# A minibinder for the dioxygenase AlkB

The target is AlkB, an alpha-ketoglutarate-dependent dioxygenase from Cyanophyceae. The site spans several of its beta strands and their adjoining loops, and the binder is an 89-residue miniprotein. All structures and changes in binding here come from computation, not experiment.

Target sequence: MQALSGYNFNFVVGNRYRTGKDSIGWHCDNFPQIGKRPAIASLSLGSDRKFKLRHKDSGETVDYHLESGSLLIMLPGCQEDWVHAVPKTARPVGERINWTFRPHVDAIANGEQKPDDLPHSL

Starting binder: LPNPVLLRRYPRVEPEYDENGDTIYPVDLAFEFRDDDGRLVRNRLSLRVRIDKDGNVTLTVNGKPLPLAYQITPNYKYYRIPEPLKSFQ

Structure prediction before any mutation:
Amino acid sequence: MQALSGYNFNFVVGNRYRTGKDSIGWHCDNFPQIGKRPAIASLSLGSDRKFKLRHKDSGETVDYHLESGSLLIMLPGCQEDWVHAVPKTARPVGERINWTFRPHVDAIANGEQKPDDLPHSL
Amino acid sequence: LPNPVLLRRYPRVEPEYDENGDTIYPVDLAFEFRDDDGRLVRNRLSLRVRIDKDGNVTLTVNGKPLPLAYQITPNYKYYRIPEPLKSFQ
Repeated sequence: MQALSGYNFNFVVGNRYRTGKDSIGWHCDNFPQIGKRPAIASLSLGSDRKFKLRHKDSGETVDYHLESGSLLIMLPGCQEDWVHAVPKTARPVGERINWTFRPHVDAIANGEQKPDDLPHSL
Repeated sequence: LPNPVLLRRYPRVEPEYDENGDTIYPVDLAFEFRDDDGRLVRNRLSLRVRIDKDGNVTLTVNGKPLPLAYQITPNYKYYRIPEPLKSFQ
């Protein structure tokens, strides 16, 4: 299994969803710091939340139920061909914290700020 | 269409609470892969996520807090991993 070899996962981003009102809209992780065809690993902790993938061209949508301790790995090509989201929910849910591990390539050397493409506030 | 993700489900991680009322998630993950020489290499991630009463989050890896690299919002923070992880498989 070599799909994930050759990556240096040197950064992690924490996203805190306080309640079901916190969400992140459709996006892909396409930032200058992340390079081409990244593998990205996402660890979910706390409250369960739905995670959605949608194919950019076909519109095919796949849903995942992410429980505390779920590790979702977006394979190389995923950011190029798919968008992902964590929708709002009216269910009374508690706090979720997601840890997204990324292989940044020149983040500090370039002095770049992370491109902020959050679809809406967290 | 090819499946763009792998989902691994570790045993449910339940929070613990310390004497100060902080919430702690104790996470232990183990990964194995073969390097370019075909040798089996093990990566372990012992992760502690601490959330205080004000909602401030601290992330510890193998007993050491990760340095904060950027804060975009209080709920959206980047941390550097000084010893990069090589695989999650």

Each mutant is made from, and compared with, the current lead, initially the starting binder. Residues belong to the binder unless marked as the target's.

## The first strand and its flanking loops

Is L7W+V13S an upgrade or a downgrade, given that L7 rests on target L72, while V13 touches target L45 and hydrogen-bonds to target S68?

A large predicted downgrade. W7 adds target Y64 and L66, but S13 only grazes target S68. Losing the valine's anchorage may be responsible, though the bulky tryptophan could contribute.

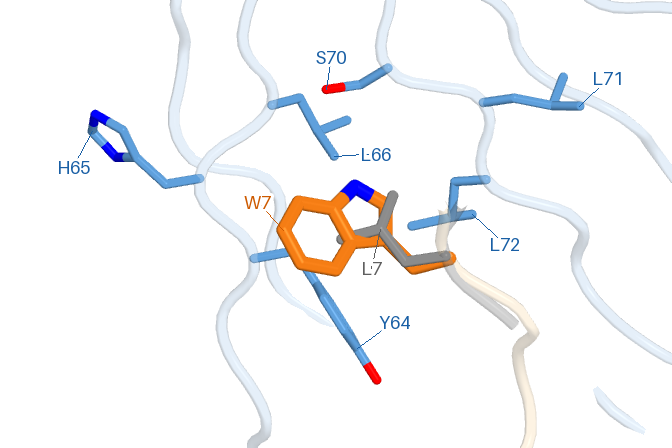
L7W near target Y64, L66 and L72, with the old side chain gray, the new one orange and target residues blue. Here and below, any dashes link polar atoms that lie close in one sampled model; the text counts only contacts that most of the models share.

P4 nestles against target C78 and W82, and R12 forms a salt bridge with target D48. What impact does P4M+R12H have?

Predicted binding strength decreases. M4 keeps a backbone bond to target L75 but leaves target W82, and H12 makes no lasting contact. Proline's compact ring may fit this patch better, although neither substitution is tested alone.

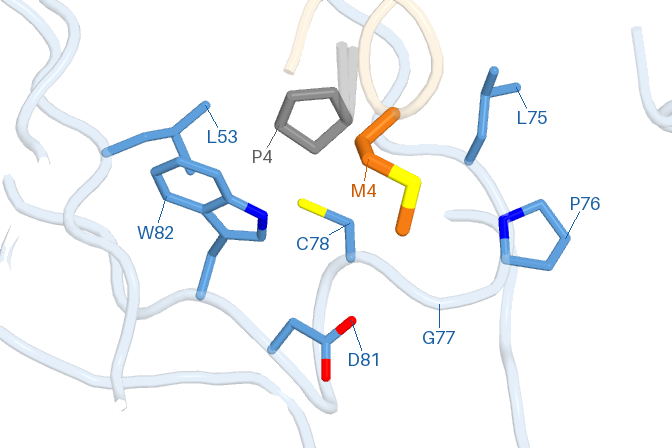
P4M beside target L75, G77, C78 and W82.

Does I72N, at a loop residue that just brushes target K114, reduce affinity?

No, modelled affinity seems steady, and the lead stays. N72 only skims target L118 and H120, so this position probably contributes little.

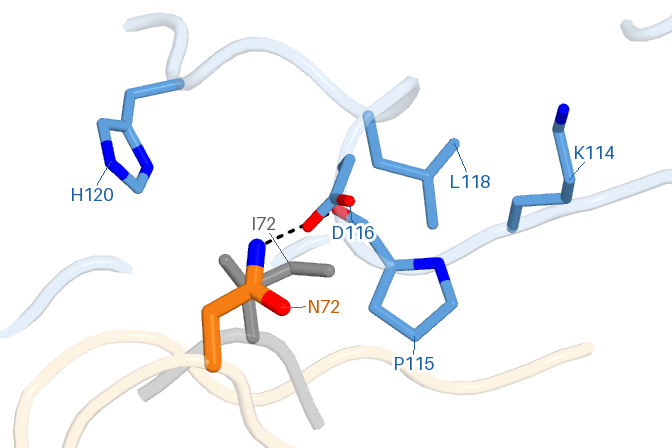
I72N near target K114, L118 and H120.

## Around the sixth strand

Y76 lies against target V13, N15 and L118. How does Y76R alter recognition of the target?

Predicted recognition improves, and this mutant becomes the current lead. R76 still touches target V13 and now hydrogen-bonds to target N15. Arginine's nonpolar stem and polar tip plausibly suit this mixed surface, despite the like charge of target R102 nearby.

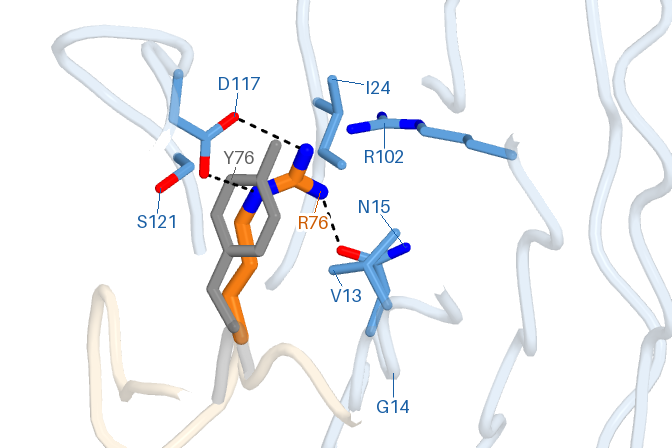
Y76R among target V13, N15 and R102.

R8 pairs its backbone with target L71, and Y70 leans on target K114 and P115. Is R8E+Y70K a step up or down?

A step down, by prediction. E8 preserves the pairing, whereas K70 hardly reaches either partner. Putting a positive charge in place of a ring beside a target lysine is a likely cost, though the charge reversal at position 8 may also matter.

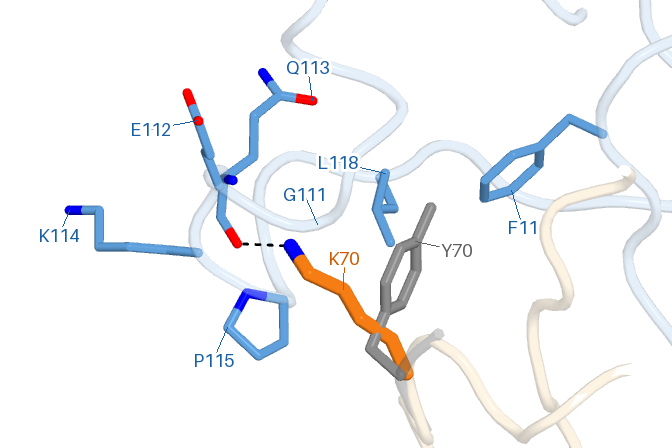
Y70K near target F11, K114 and P115.

What does I72K+F88W do to binding, when I72 grazes target K114 and F88 sits among target F9, A41, L71 and F101?

Computed binding strength falls. K72 brushes target D116, and W88 keeps the same neighbours. Tryptophan may be too large for this hydrophobic patch, but the contacts offer no clear explanation.

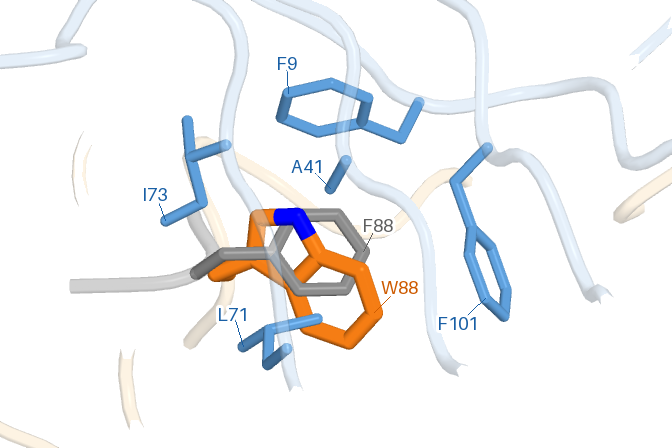
F88W among target F9, A41, L71 and F101.

Y78 touches target F11, V13, H104 and P115 and hydrogen-bonds to target R102, while Y79 meets target W99. Does Y78R+Y79F lower affinity?

Yes, predicted affinity seems to decrease. F79 retains its contacts, but R78 gives up target H104 and P115 and brings a like charge to target R102. Lost packing and repulsion there are the likelier causes.

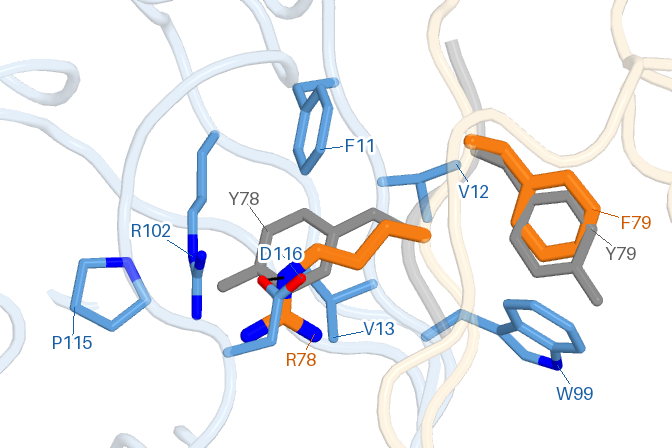
Y78R+Y79F with target F11, V13, W99 and R102.

## The paired backbones

How does Y10E affect recognition, given that Y10 bonds through its backbone to target G69 and covers target L71?

Modelled recognition is essentially unchanged. E10 has no persistent contact, while N3 shifts toward target L75 and P76. That rearrangement may compensate, or the tyrosine may be dispensable.

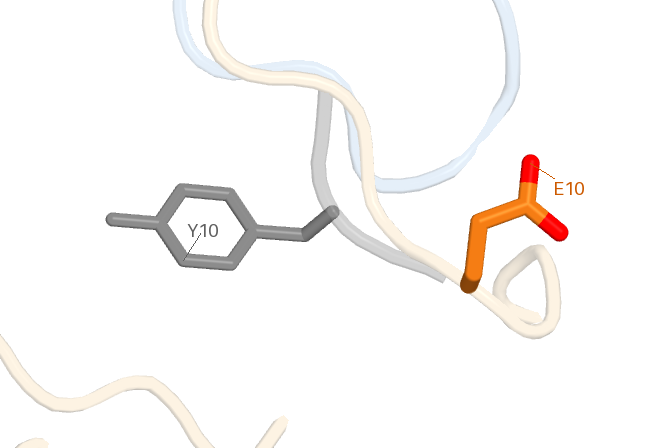
Y10E, with the old binder overlaid on the new pose.

L6, in the first strand, meets target I73 through both backbone and side chain. Is L6K an upgrade or a downgrade?

Neither; the prediction is a sideways move. K6 loses the packing but keeps the backbone hydrogen bond, suggesting that strand pairing matters more here.

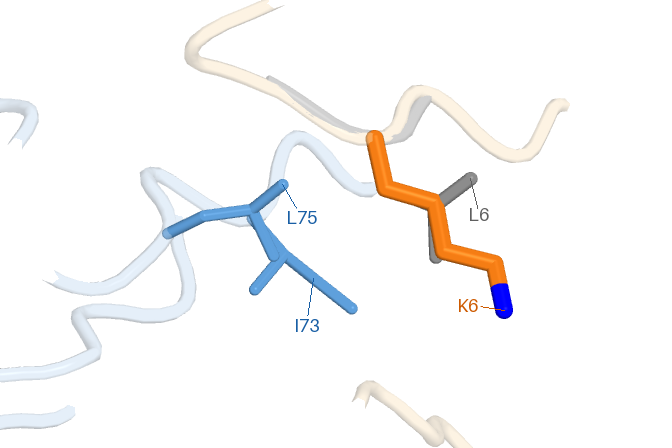
L6K beside target I73 and L75.

N75 and Y79 make backbone hydrogen bonds to target R16 and V12, respectively. What is the impact of N75Q+Y79L?

Binding is expected to weaken. The binder adopts a different pose, in which neither new residue holds a contact. The pair may unsettle the sixth strand's pairing, but their separate effects are unknown.

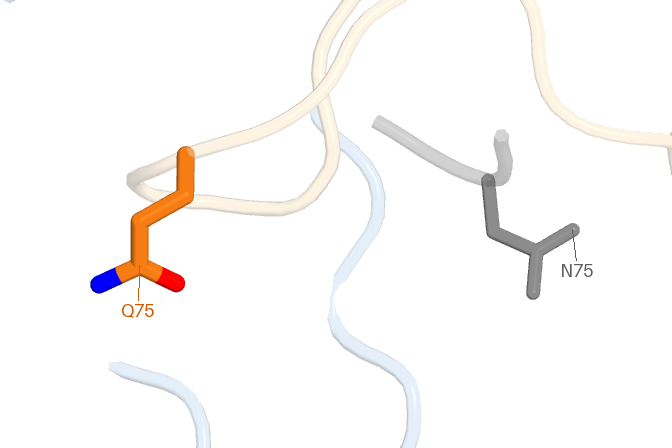
N75Q, with the old binder superimposed on the new pose.

T60 has no stable target contact, whereas Y78 combines broad packing with its bond to target R102. Does T60V+Y78E reduce affinity?

No, computed affinity seems to hold. V60 stays out of contact, and E78 keeps target F11 while forming a salt bridge with target R102. That attraction may offset the lost ring.

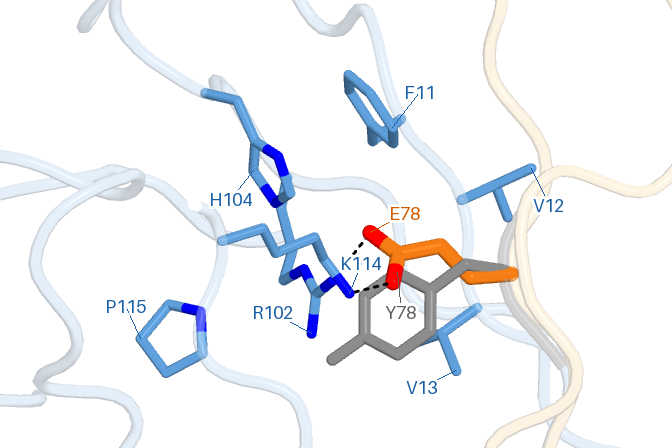
Y78E near target F11, R102 and H104.

## The sheet face and its rim

I51 contacts target I97, and I72 lies at the fringe of target K114. How does I51F+I72W change recognition?

Predicted recognition stays about level. F51 still meets target I97, and W72 settles against target P115 and D116. Extra contact with this target loop apparently adds little.

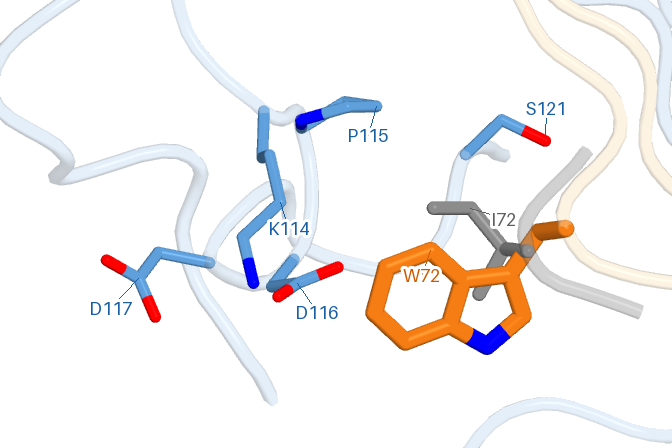
I72W beside target K114, P115 and D116.

In the third strand, Y25 covers target L45 and G46, and F33 grazes target M1. Is Y25R+F33H a gain or a loss for binding?

A predicted loss. R25 scarcely reaches those partners, H33 has no regular contact, and V13 loses target L45. Polar replacements probably cover the target's nonpolar surface less well, though either could be responsible.

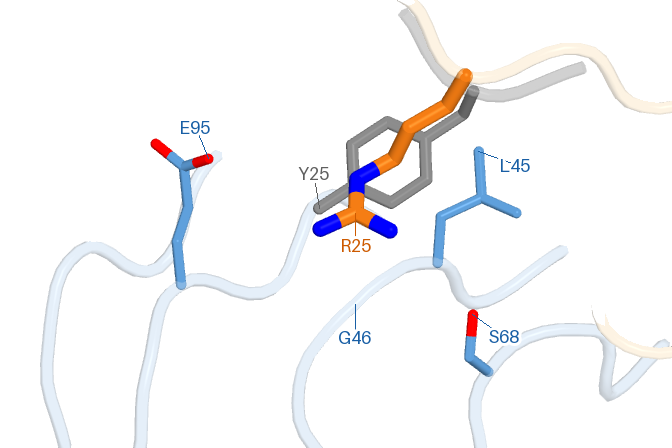
Y25R near target L45, G46 and S68.

N43 has no lasting target contact, and K77 only pairs its backbone with target G14. What effect does N43F+K77W have?

Predicted binding strength increases, and both substitutions join Y76R in the current lead. F43 reaches target Y7 and F9, while W77 keeps the pairing and lies against target G14 and R16. Either ring could help by burying more surface.

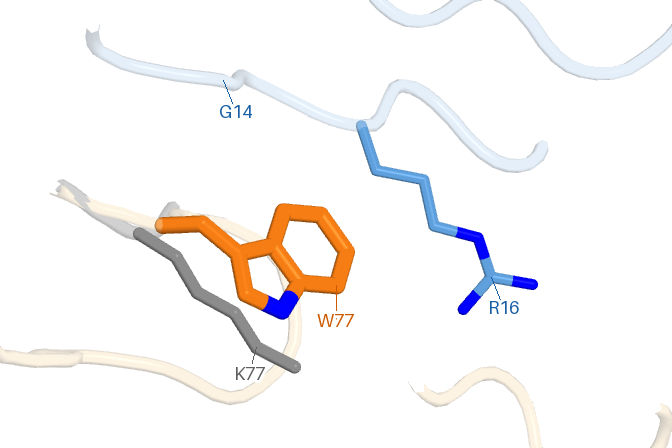
K77W beside target G14 and R16.

Does N75D+I81Y weaken affinity, given that N75 touches target R16 and R18, and I81 fits against target N10, F11, V12 and F101?

Yes, modelled affinity seems to drop, even though D75 forms salt bridges with both arginines. Y81 trades target F11 for F9. Its bulk, or the cost of stripping water from aspartate, may outweigh the attraction.

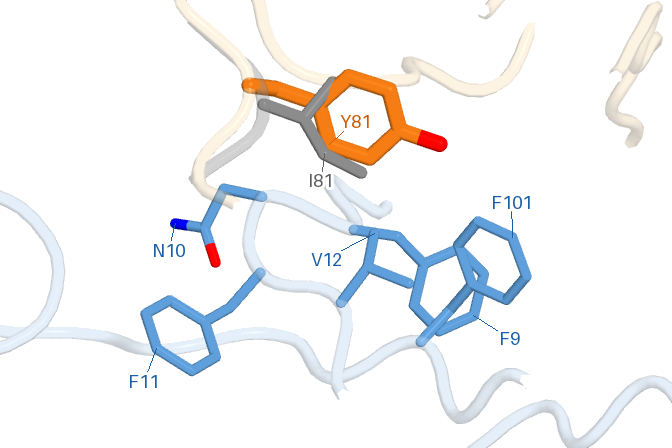
I81Y among target F9, N10, F11, V12 and F101.

## Outer loops and inner strands

P2 makes no firm contact, and R34 only skims target P76. How does P2A+R34H alter recognition?

Computed recognition is much the same. Neither new residue engages the target, consistent with both positions being peripheral.

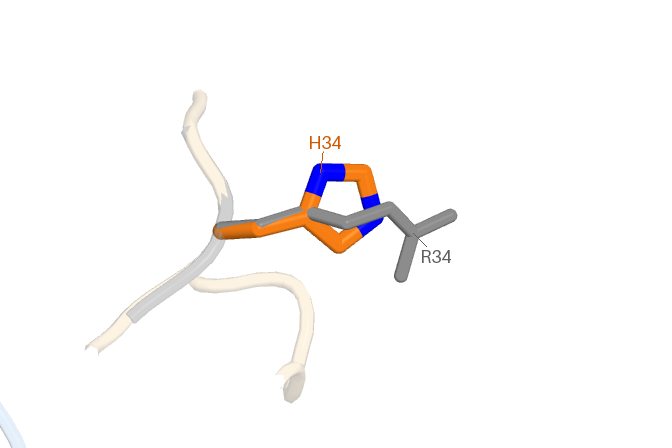
R34H, with no target residue near enough to draw.

L47 and Y79 both rest on target W99. Is L47A+Y79F an upgrade or a downgrade?

Neither, by prediction. A47 loses contact, but F79 holds target W99 and the backbone bond to target V12. The tyrosine hydroxyl looks dispensable, which points to Y78R as the earlier problem in Y78R+Y79F.

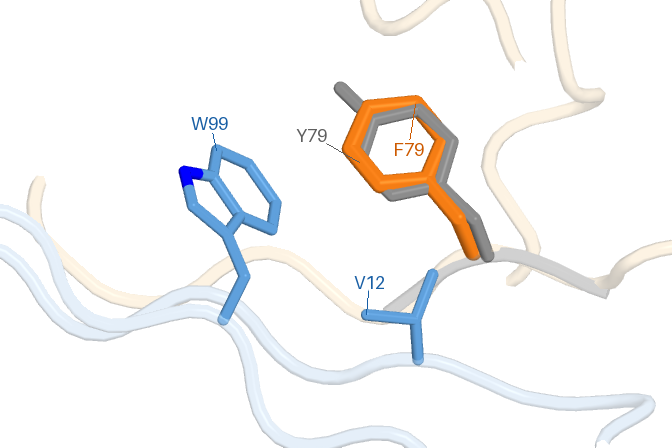
Y79F beside target V12 and W99.

D37 lacks a steady partner, while W77 lies over target G14 and R16. Does D37I+W77N reduce affinity?

No, predicted affinity seems steady. I37 finds no partner either, and N77 keeps only the backbone bond. This suggests, without isolating it, that F43 supplies much of the gain from N43F+K77W.

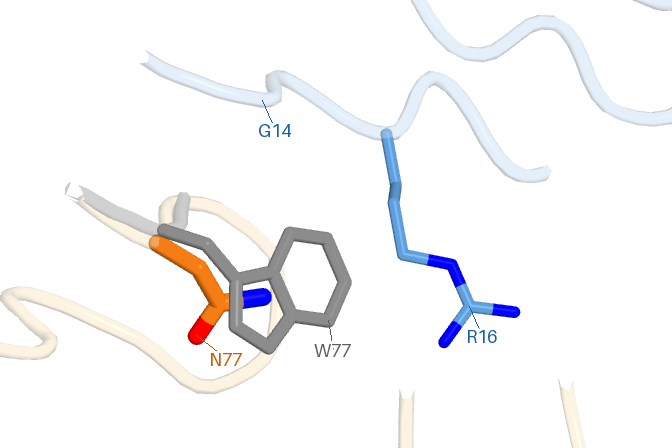
W77N beside target G14 and R16.

R12 pairs its charge with target D48, and I81 touches target N10, F11, V12 and F101. How does R12Y+I81V affect recognition?

Modelled recognition is about unchanged. Y12 loses the salt bridge but stays on target S68, and V81 gives up only target F101. The bridge appears optional, and a smaller branched residue seems adequate at position 81.

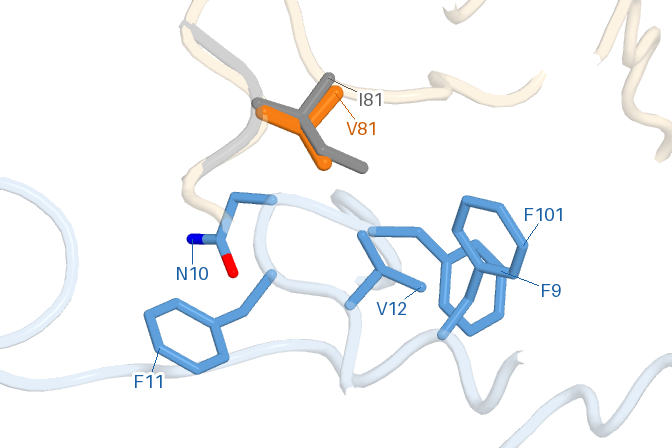
I81V near target N10, F11, V12 and F101.

## The whole interface

The best design is N43F+Y76R+K77W, predicted to bind far better than the starting binder, with a confidently modelled interface.

Its sequence: LPNPVLLRRYPRVEPEYDENGDTIYPVDLAFEFRDDDGRLVRFRLSLRVRIDKDGNVTLTVNGKPLPLAYQITPNRWYYRIPEPLKSFQ

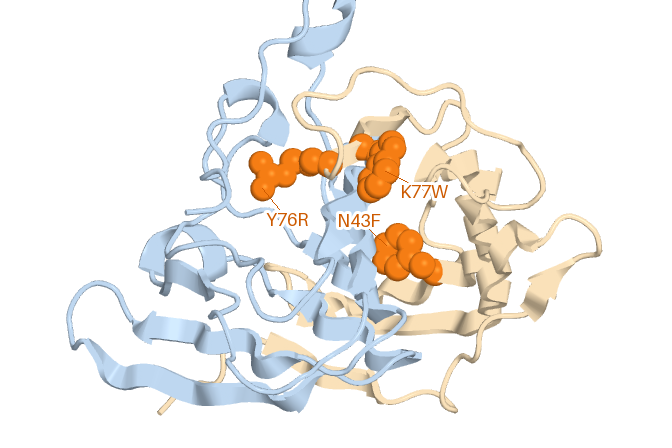
The final complex, with the target pale blue, the binder pale orange and side chains that differ from the start as orange spheres.

What does this target want from a binder?

The predictions favor two seams of backbone hydrogen bonds with a hydrophobic face between them. Binder positions 4 to 13 follow target S68 to L75, and positions 75 to 85 follow target F9 to R16. Positions 6 and 77 accept quite different side chains while their pairing persists.

On the face, the predictions favor an aromatic residue at 43 against target Y7 and F9, a ring at 79 against target W99, and nonpolar cover for target L45 from V13 and Y25. They prefer arginine to tyrosine at 76, and accept tyrosine or glutamate at 78 and isoleucine or valine at 81.

The cautions are less certain because they come from paired substitutions. The predictions disfavor serine at 13, positive charges in place of the rings at 25, 70 and 78, and extra bulk at 4, 81 and 88. Both mutants that replace N75 also fare worse, and new salt bridges do not reliably improve predicted binding.